# Designing a minibinder for a bacterial DUF433 protein

The target is a bacterial DUF433 domain-containing protein.

Target sequence: MSTVAQSHIRLDENRVAWIDDTRVKVIEIAVDKIAHGCSPEEMHFQYPHLSLAQIHAALTYYYDHQDEFDAEIARQLQDVKNLRAASQGTPLHNRLRSLGLIK

Starting binder: SESYAEAMIRVFVEELEATDDPDDMAKEIINILLDLFEEAKEEENEKERKRLIKDIKKILKVLKRLMDKLGVGPTVRVAYNRLKAEVEKQ

Predicted starting complex, target first:
């Protein structure tokens, strides 16, 4: 018995996972699934240049490496927060504080 | 009387509609929502934690519509999607 090779997922030099040569990263399919609950069929409507086979391959690869992808998504969000941490006291921040909506 | 989510939404709508820089304003809003999300995760009272998460989800839904209307850039959209994904895991 032999393992059937997965043919739709390609790793680049930085070990980022892509769907074939489509310029769509696996992580974007994963985020769409997590954030919006998109079905493979809904993803196909949003990415009409991807086949259903390619979308399912991306989801399979995500779930096979879920801990790594979930950690990377969380790390990317934390990078956004770190960049803004030095920007305290903006007019919006002050407005919300004065309204008692934030501390 | 105005709920917490409604008050936050009203302020964010007003600020996004008034700004000369929708990308920068949307980034600031996302950071505020991230701070709220962190507070919600630290909330010991389960009912209050779920209420905060529910409010954050309502605010995110409106923010998405505004960002689409204003045509914000890809950096903001990536940040939004990452926050939305983390909130939905709760």

However plausible they look, all structures and binding effects here are computed predictions, not measurements.

## Around the target's Leu77, Arg84 and Arg95

Q: With the binder substitutions asparagine 31 to aspartate and arginine 82 to isoleucine, is predicted binding tightened or loosened?

A: Loosened, by the look of the prediction, so the starting design remains the running best. Binder Arg82 forms a salt bridge with target Glu28, hydrogen-bonds to target Gln76 and lies against target Val31, Ile73 and Leu77. Isoleucine keeps only Leu77. That loss may outweigh binder Asp31's new hydrogen bonds to target Arg84 and Ser87, though neither substitution is tested alone.

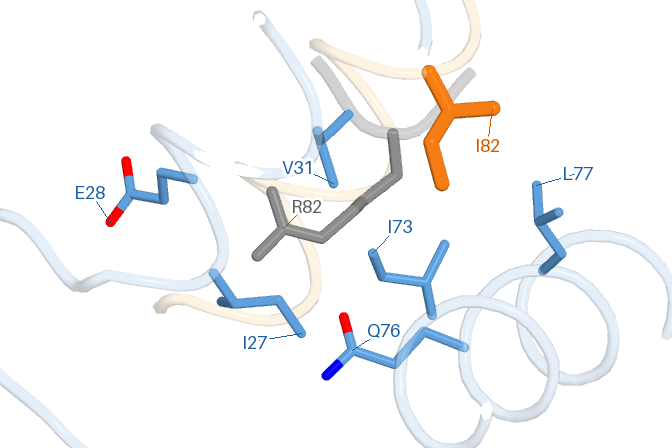
Arginine 82 to isoleucine near target Glu28, Gln76 and Leu77, with the old side chain gray, the new one orange and target residues blue. The close-ups each come from a single predicted structure, whose polar contacts are dashed; only those that persist from model to model count as bonds in the text.

Q: Does changing glutamate 15 to alanine and asparagine 31 to phenylalanine sacrifice binding strength?

A: Yes, predicted strength is sacrificed. Binder Ala15 loses the salt bridge to target Arg95 and hardly reaches target Leu92. Binder Phe31 adds contact with target Val80, but the binder shifts and its Arg82 loses the bridge to target Glu28. Either substitution could be responsible.

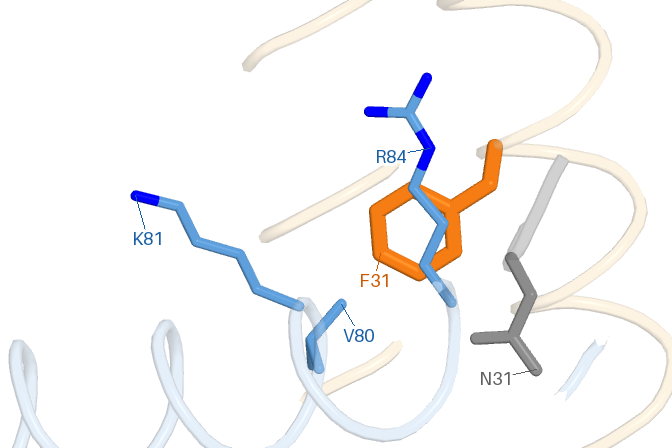
Asparagine 31 to phenylalanine beside target Val80, Lys81 and Arg84.

Q: True or false: the glutamate 15 to lysine variant would outperform the running best in binding the target.

A: False, it is predicted to underperform badly. No reliable placement on the target emerges, so its contacts cannot be read. The likely cause is that a positive side chain replaces one that attracts the positive target Arg95.

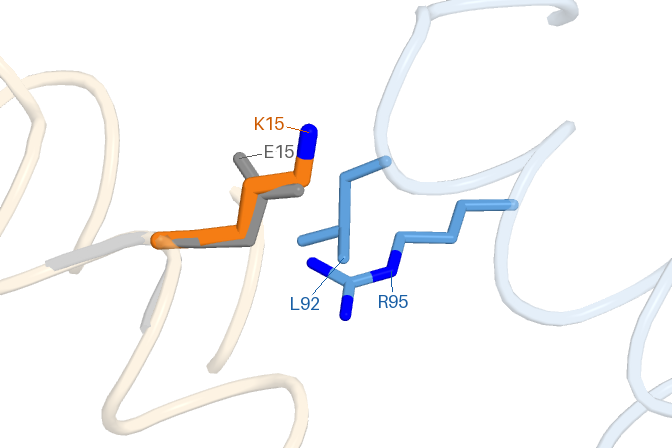
Glutamate 15 to lysine, overlaid on the earlier pose near target Leu92 and Arg95.

Q: With isoleucine 29 to valine and arginine 82 to histidine, is binding tightened or loosened?

A: Loosened, according to the model. Binder position 29 only grazes target Leu92 with either residue. Binder His82 holds none of arginine's contacts steadily, and the binder moves. As in the first step, this suggests that arginine's reach is hard to replace, although a second substitution again clouds the comparison.

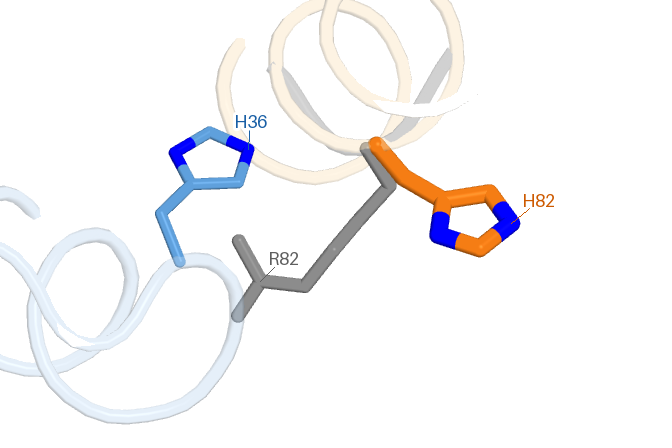
Arginine 82 to histidine near target His36, with the old binder overlaid on the new pose.

## Helix 4 beside the target's Ile34 and Ala35

Q: Does alanine 85 to isoleucine sacrifice binding strength?

A: Yes, computed strength falls. Binder Ile85 meets target Ile34 and Ala35 just as alanine does, but its neighbours rearrange. Binder Asn81 gains a hydrogen bond to target Asp32, while binder Ala79 and Leu83 leave target Val80 and Leu77. The branched side chain probably crowds a snug site.

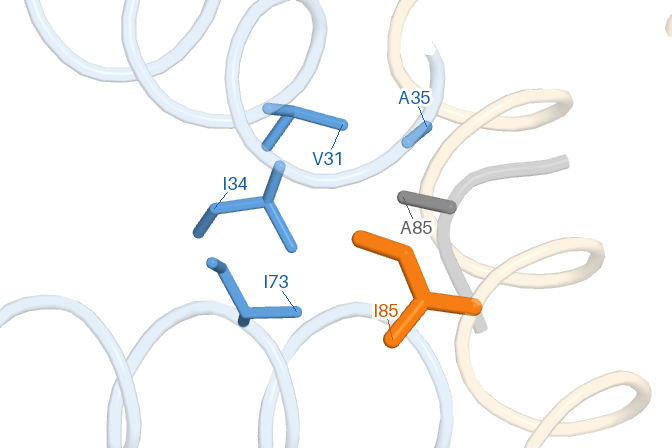
Alanine 85 to isoleucine among target Val31, Ile34, Ala35 and Ile73.

Q: True or false: a variant with glutamate 86 to valine and glutamate 88 to asparagine would outperform the running best.

A: True, it is predicted to bind better, and it becomes the running best. Binder Val86 keeps glutamate's contacts with target Ala74 and Leu77, a nonpolar patch that should suit valine better. At binder position 88, simple contact with target Ala35 gives way to hydrogen bonds with the backbone of target Ile34 and Ala35. Either or both may supply the gain.

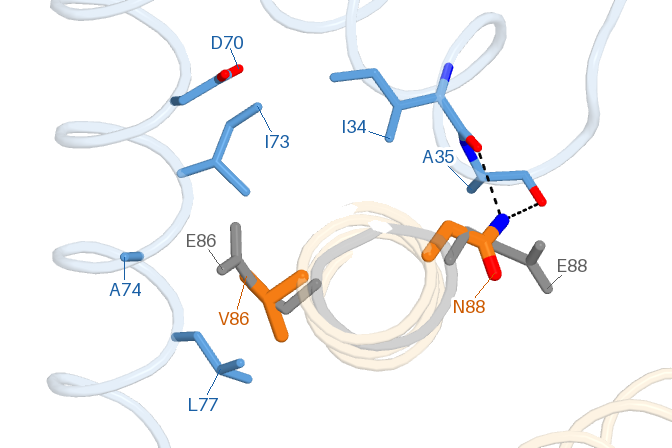
Glutamate 86 to valine and glutamate 88 to asparagine, with target Ile34, Ala35, Ala74 and Leu77.

Q: With alanine 85 to glutamate, is binding tightened or loosened?

A: Greatly loosened, the prediction says. Binder Glu85 loses alanine's contact with target Ile34 and finds no stable partner. The binder shifts, and its Leu34 and Asp35 let go of target Lys81. Together with the isoleucine result, this suggests that the site has little room and tolerates a charge especially poorly.

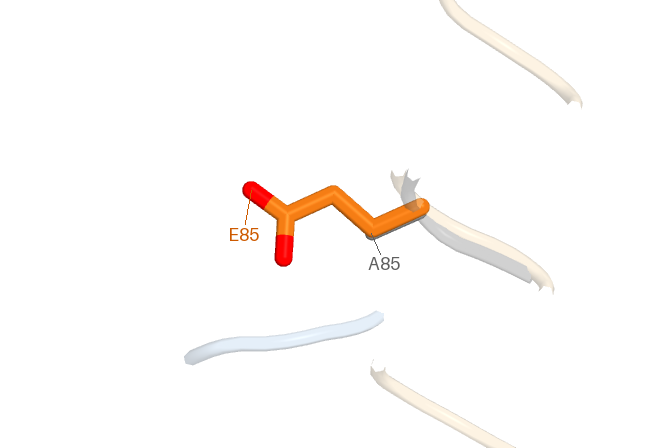
Alanine 85 to glutamate, with the old binder overlaid on the new pose and no target residue close enough to draw.

## Helix 2 along the target's Lys81, Arg84 and Leu92

Q: Does changing glutamate 28 to aspartate and alanine 79 to asparagine sacrifice binding strength?

A: No, predicted strength improves greatly, and both substitutions join the running best. Binder position 28 trades contacts with target Thr90 and Leu92 for a salt bridge with target Arg84, while binder Asn79 retains alanine's contact with target Val80. Binder Met8 and Met25 also settle against target Leu96 and Leu92. The shorter acid may place its charge better, but its share cannot be separated from asparagine's. Binder Arg82 loses its bridge to target Glu28, so that pairing appears dispensable.

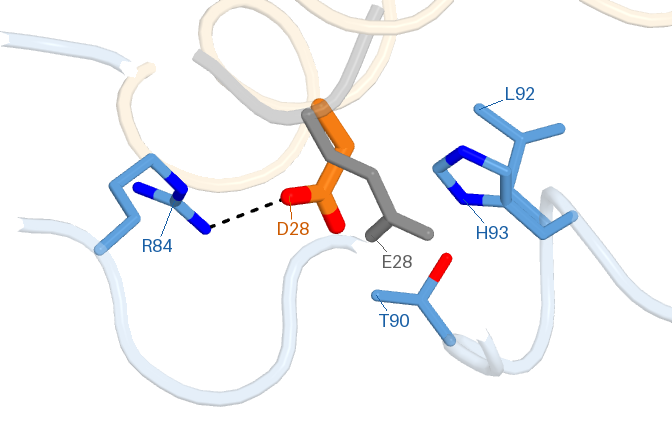
Glutamate 28 to aspartate near target Arg84, Thr90 and Leu92.

Q: True or false: the methionine 25 to proline variant would outperform the running best.

A: False, it is expected to underperform. Binder Met25 rests on target Leu92, which proline scarcely reaches, although binder Ile29 gains contact there. Proline also lacks a backbone amide hydrogen and may disturb helix 2.

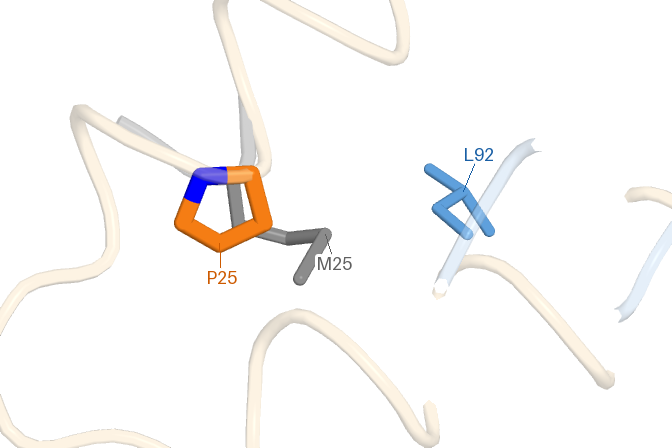
Methionine 25 to proline beside target Leu92.

Q: With aspartate 24 to tryptophan and aspartate 35 to asparagine, is binding tightened or loosened?

A: Loosened considerably, as modelled. In the running best, binder Asp24 and Asp35 form salt bridges with target Arg84 and Lys81. Tryptophan lies against target Thr90 instead, and asparagine offers Lys81 only a hydrogen bond. Removing negative charge opposite this positive stretch is the likely cost, though each substitution's part is unknown.

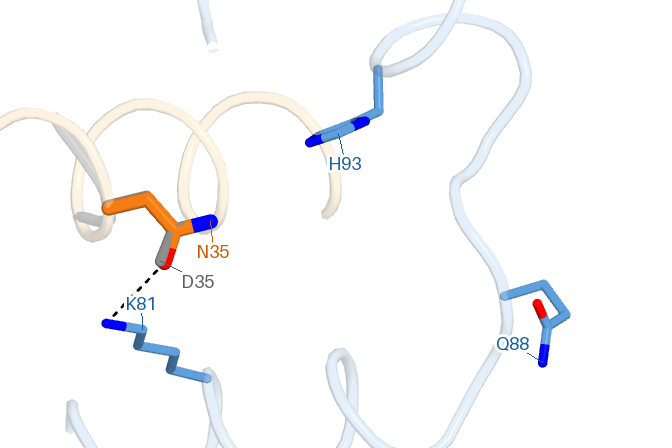
Aspartate 35 to asparagine near target Lys81, Gln88 and His93.

Q: Does changing tyrosine 4 to lysine and leucine 34 to alanine sacrifice binding strength?

A: Yes, much predicted strength is lost. Binder Lys4 still touches target Leu101 but lacks tyrosine's hydrogen bond to its backbone. Binder Ala34 gives up target Leu77 and only brushes target Lys81. Both the missing bond and the thinner nonpolar packing could matter.

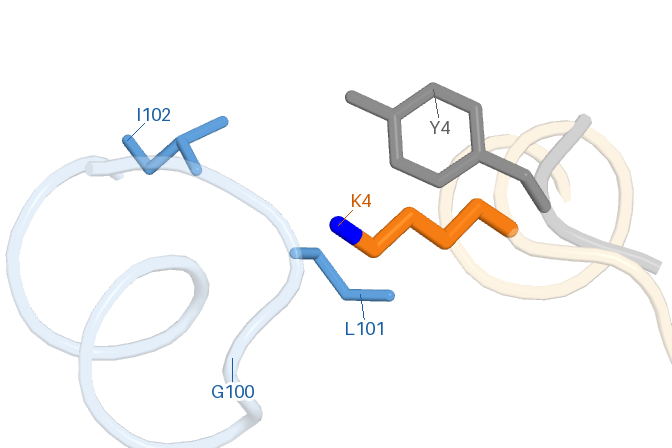
Tyrosine 4 to lysine beside target Gly100, Leu101 and Ile102.

## Polar contacts from the target's Ile34 to His36

Q: True or false: the asparagine 88 to aspartate variant would outperform the running best.

A: False, its computed binding is far weaker. Binder Asp88 loses the hydrogen bonds to the backbone of target Ile34 and Ala35. The two side chains have nearly the same shape, but asparagine's amide can donate hydrogen bonds to backbone carbonyls and a carboxylate cannot. This step therefore points to a need for a donor.

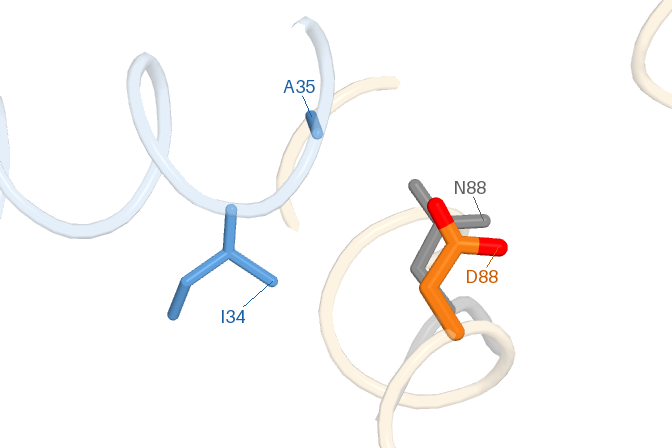
Asparagine 88 to aspartate beside target Ile34 and Ala35.

Q: With asparagine 81 to serine, is binding tightened or loosened?

A: Tightened, by the look of the model, and serine is carried into the running best. Binder Ser81 keeps the hydrogen bond to target His36 without pressing against that residue as asparagine does. A smaller side chain may make the bond more comfortably, but the contacts alone do not explain the gain.

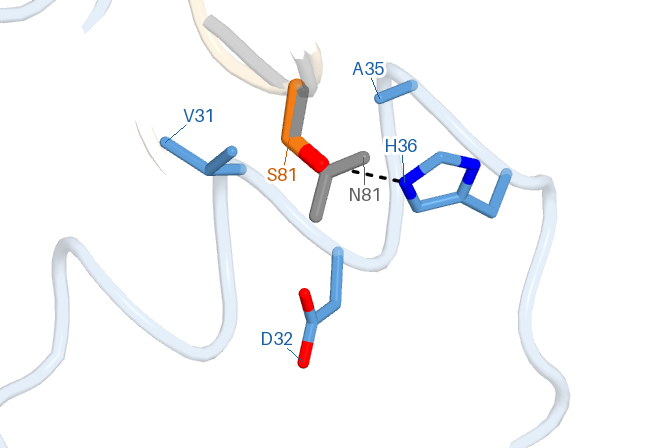
Asparagine 81 to serine near target Val31, Asp32, Ala35 and His36.

## The nonpolar surface around the target's Leu77

Q: Does leucine 34 to phenylalanine sacrifice binding strength?

A: Yes, modelled strength drops sharply. Binder Phe34 leaves target Leu77 and Lys81 for target Arg84, and the pose changes. Arg84 now pairs with binder Asp35 and loses its bonds to binder Asp24. The rigid ring probably does not fit the space that leucine fills.

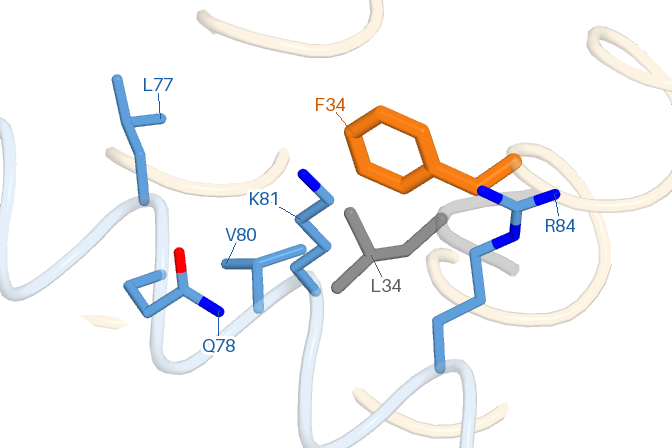
Leucine 34 to phenylalanine near target Leu77, Lys81 and Arg84.

Q: True or false: the leucine 83 to tryptophan variant would outperform the running best.

A: False, it is predicted to fall far short. Binder Trp83 still contacts target Leu77, but binder Asp24 and Lys27 lose their hold on target Arg84. The large ring gains no new partner, and its bulk may unsettle helix 2 indirectly.

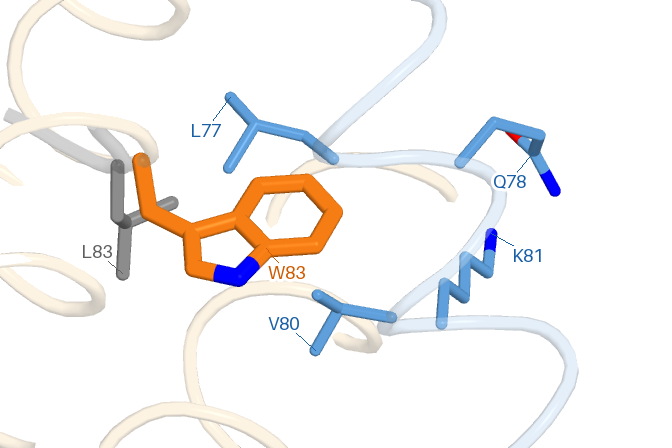
Leucine 83 to tryptophan near target Leu77, Val80 and Lys81.

Q: With methionine 25 to phenylalanine and valine 86 to tryptophan, is binding tightened or loosened?

A: Much loosened, in the prediction. Binder Phe25 stays on target Leu92, while binder Trp86 keeps target Ala74 and Leu77 but loses target Ile73. Binder Asp24 again parts from target Arg84. Extra bulk at either position could be the cause.

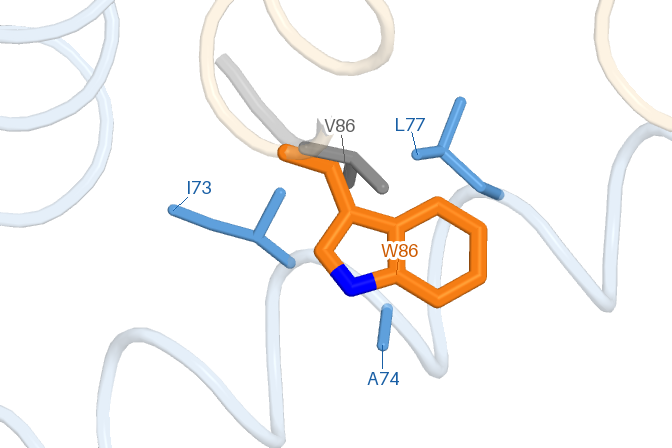
Valine 86 to tryptophan beside target Ile73, Ala74 and Leu77.

## The whole interface

The overall best design carries glutamate 28 to aspartate, alanine 79 to asparagine, asparagine 81 to serine, glutamate 86 to valine and glutamate 88 to asparagine. It is predicted to bind far better than the start, with a confidently modelled interface.

Final binder: SESYAEAMIRVFVEELEATDDPDDMAKDIINILLDLFEEAKEEENEKERKRLIKDIKKILKVLKRLMDKLGVGPTVRVNYSRLKAVVNKQ

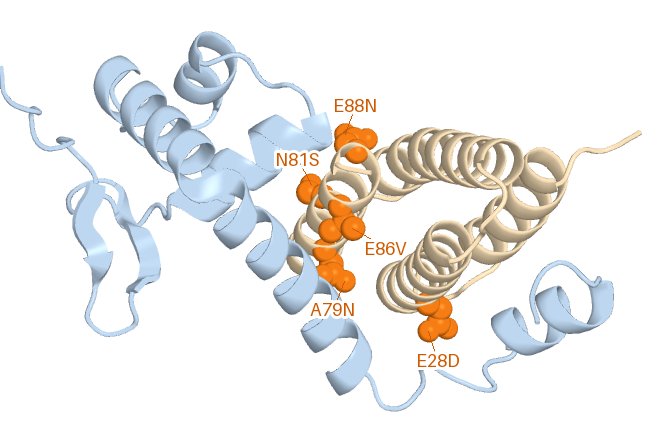
The final complex, with the target pale blue, the binder pale orange and side chains that differ from the start as orange spheres.

The predictions favor a binder that meets the target's positive residues with acids: Glu14 and Glu15 for target Arg95, Asp24 and Asp28 for target Arg84, and Asp35 for target Lys81. Nearby, binder Met8, Val11, Phe12, Met25 and Ile32 cover the patch around target Leu92 and Leu96, and binder Tyr4 bonds to the backbone of target Leu101.

Around target Leu77, they favor moderately sized aliphatic side chains, namely binder Leu34, Leu83 and Val86, alongside the long Arg82. Facing target Ile34 to His36, they favor a small polar serine at binder position 81, a compact alanine at 85 and a hydrogen-bond donor at 88.

They disfavor a positive charge at binder position 15, proline at 25, aromatic bulk at 34 or 83, larger side chains at 85 and an acid at 88. Neutralizing Asp24 and Asp35, shortening Leu34 or Arg82, replacing Tyr4 and enlarging Met25 or Val86 also look unfavorable for the binder, though that evidence comes only from paired substitutions.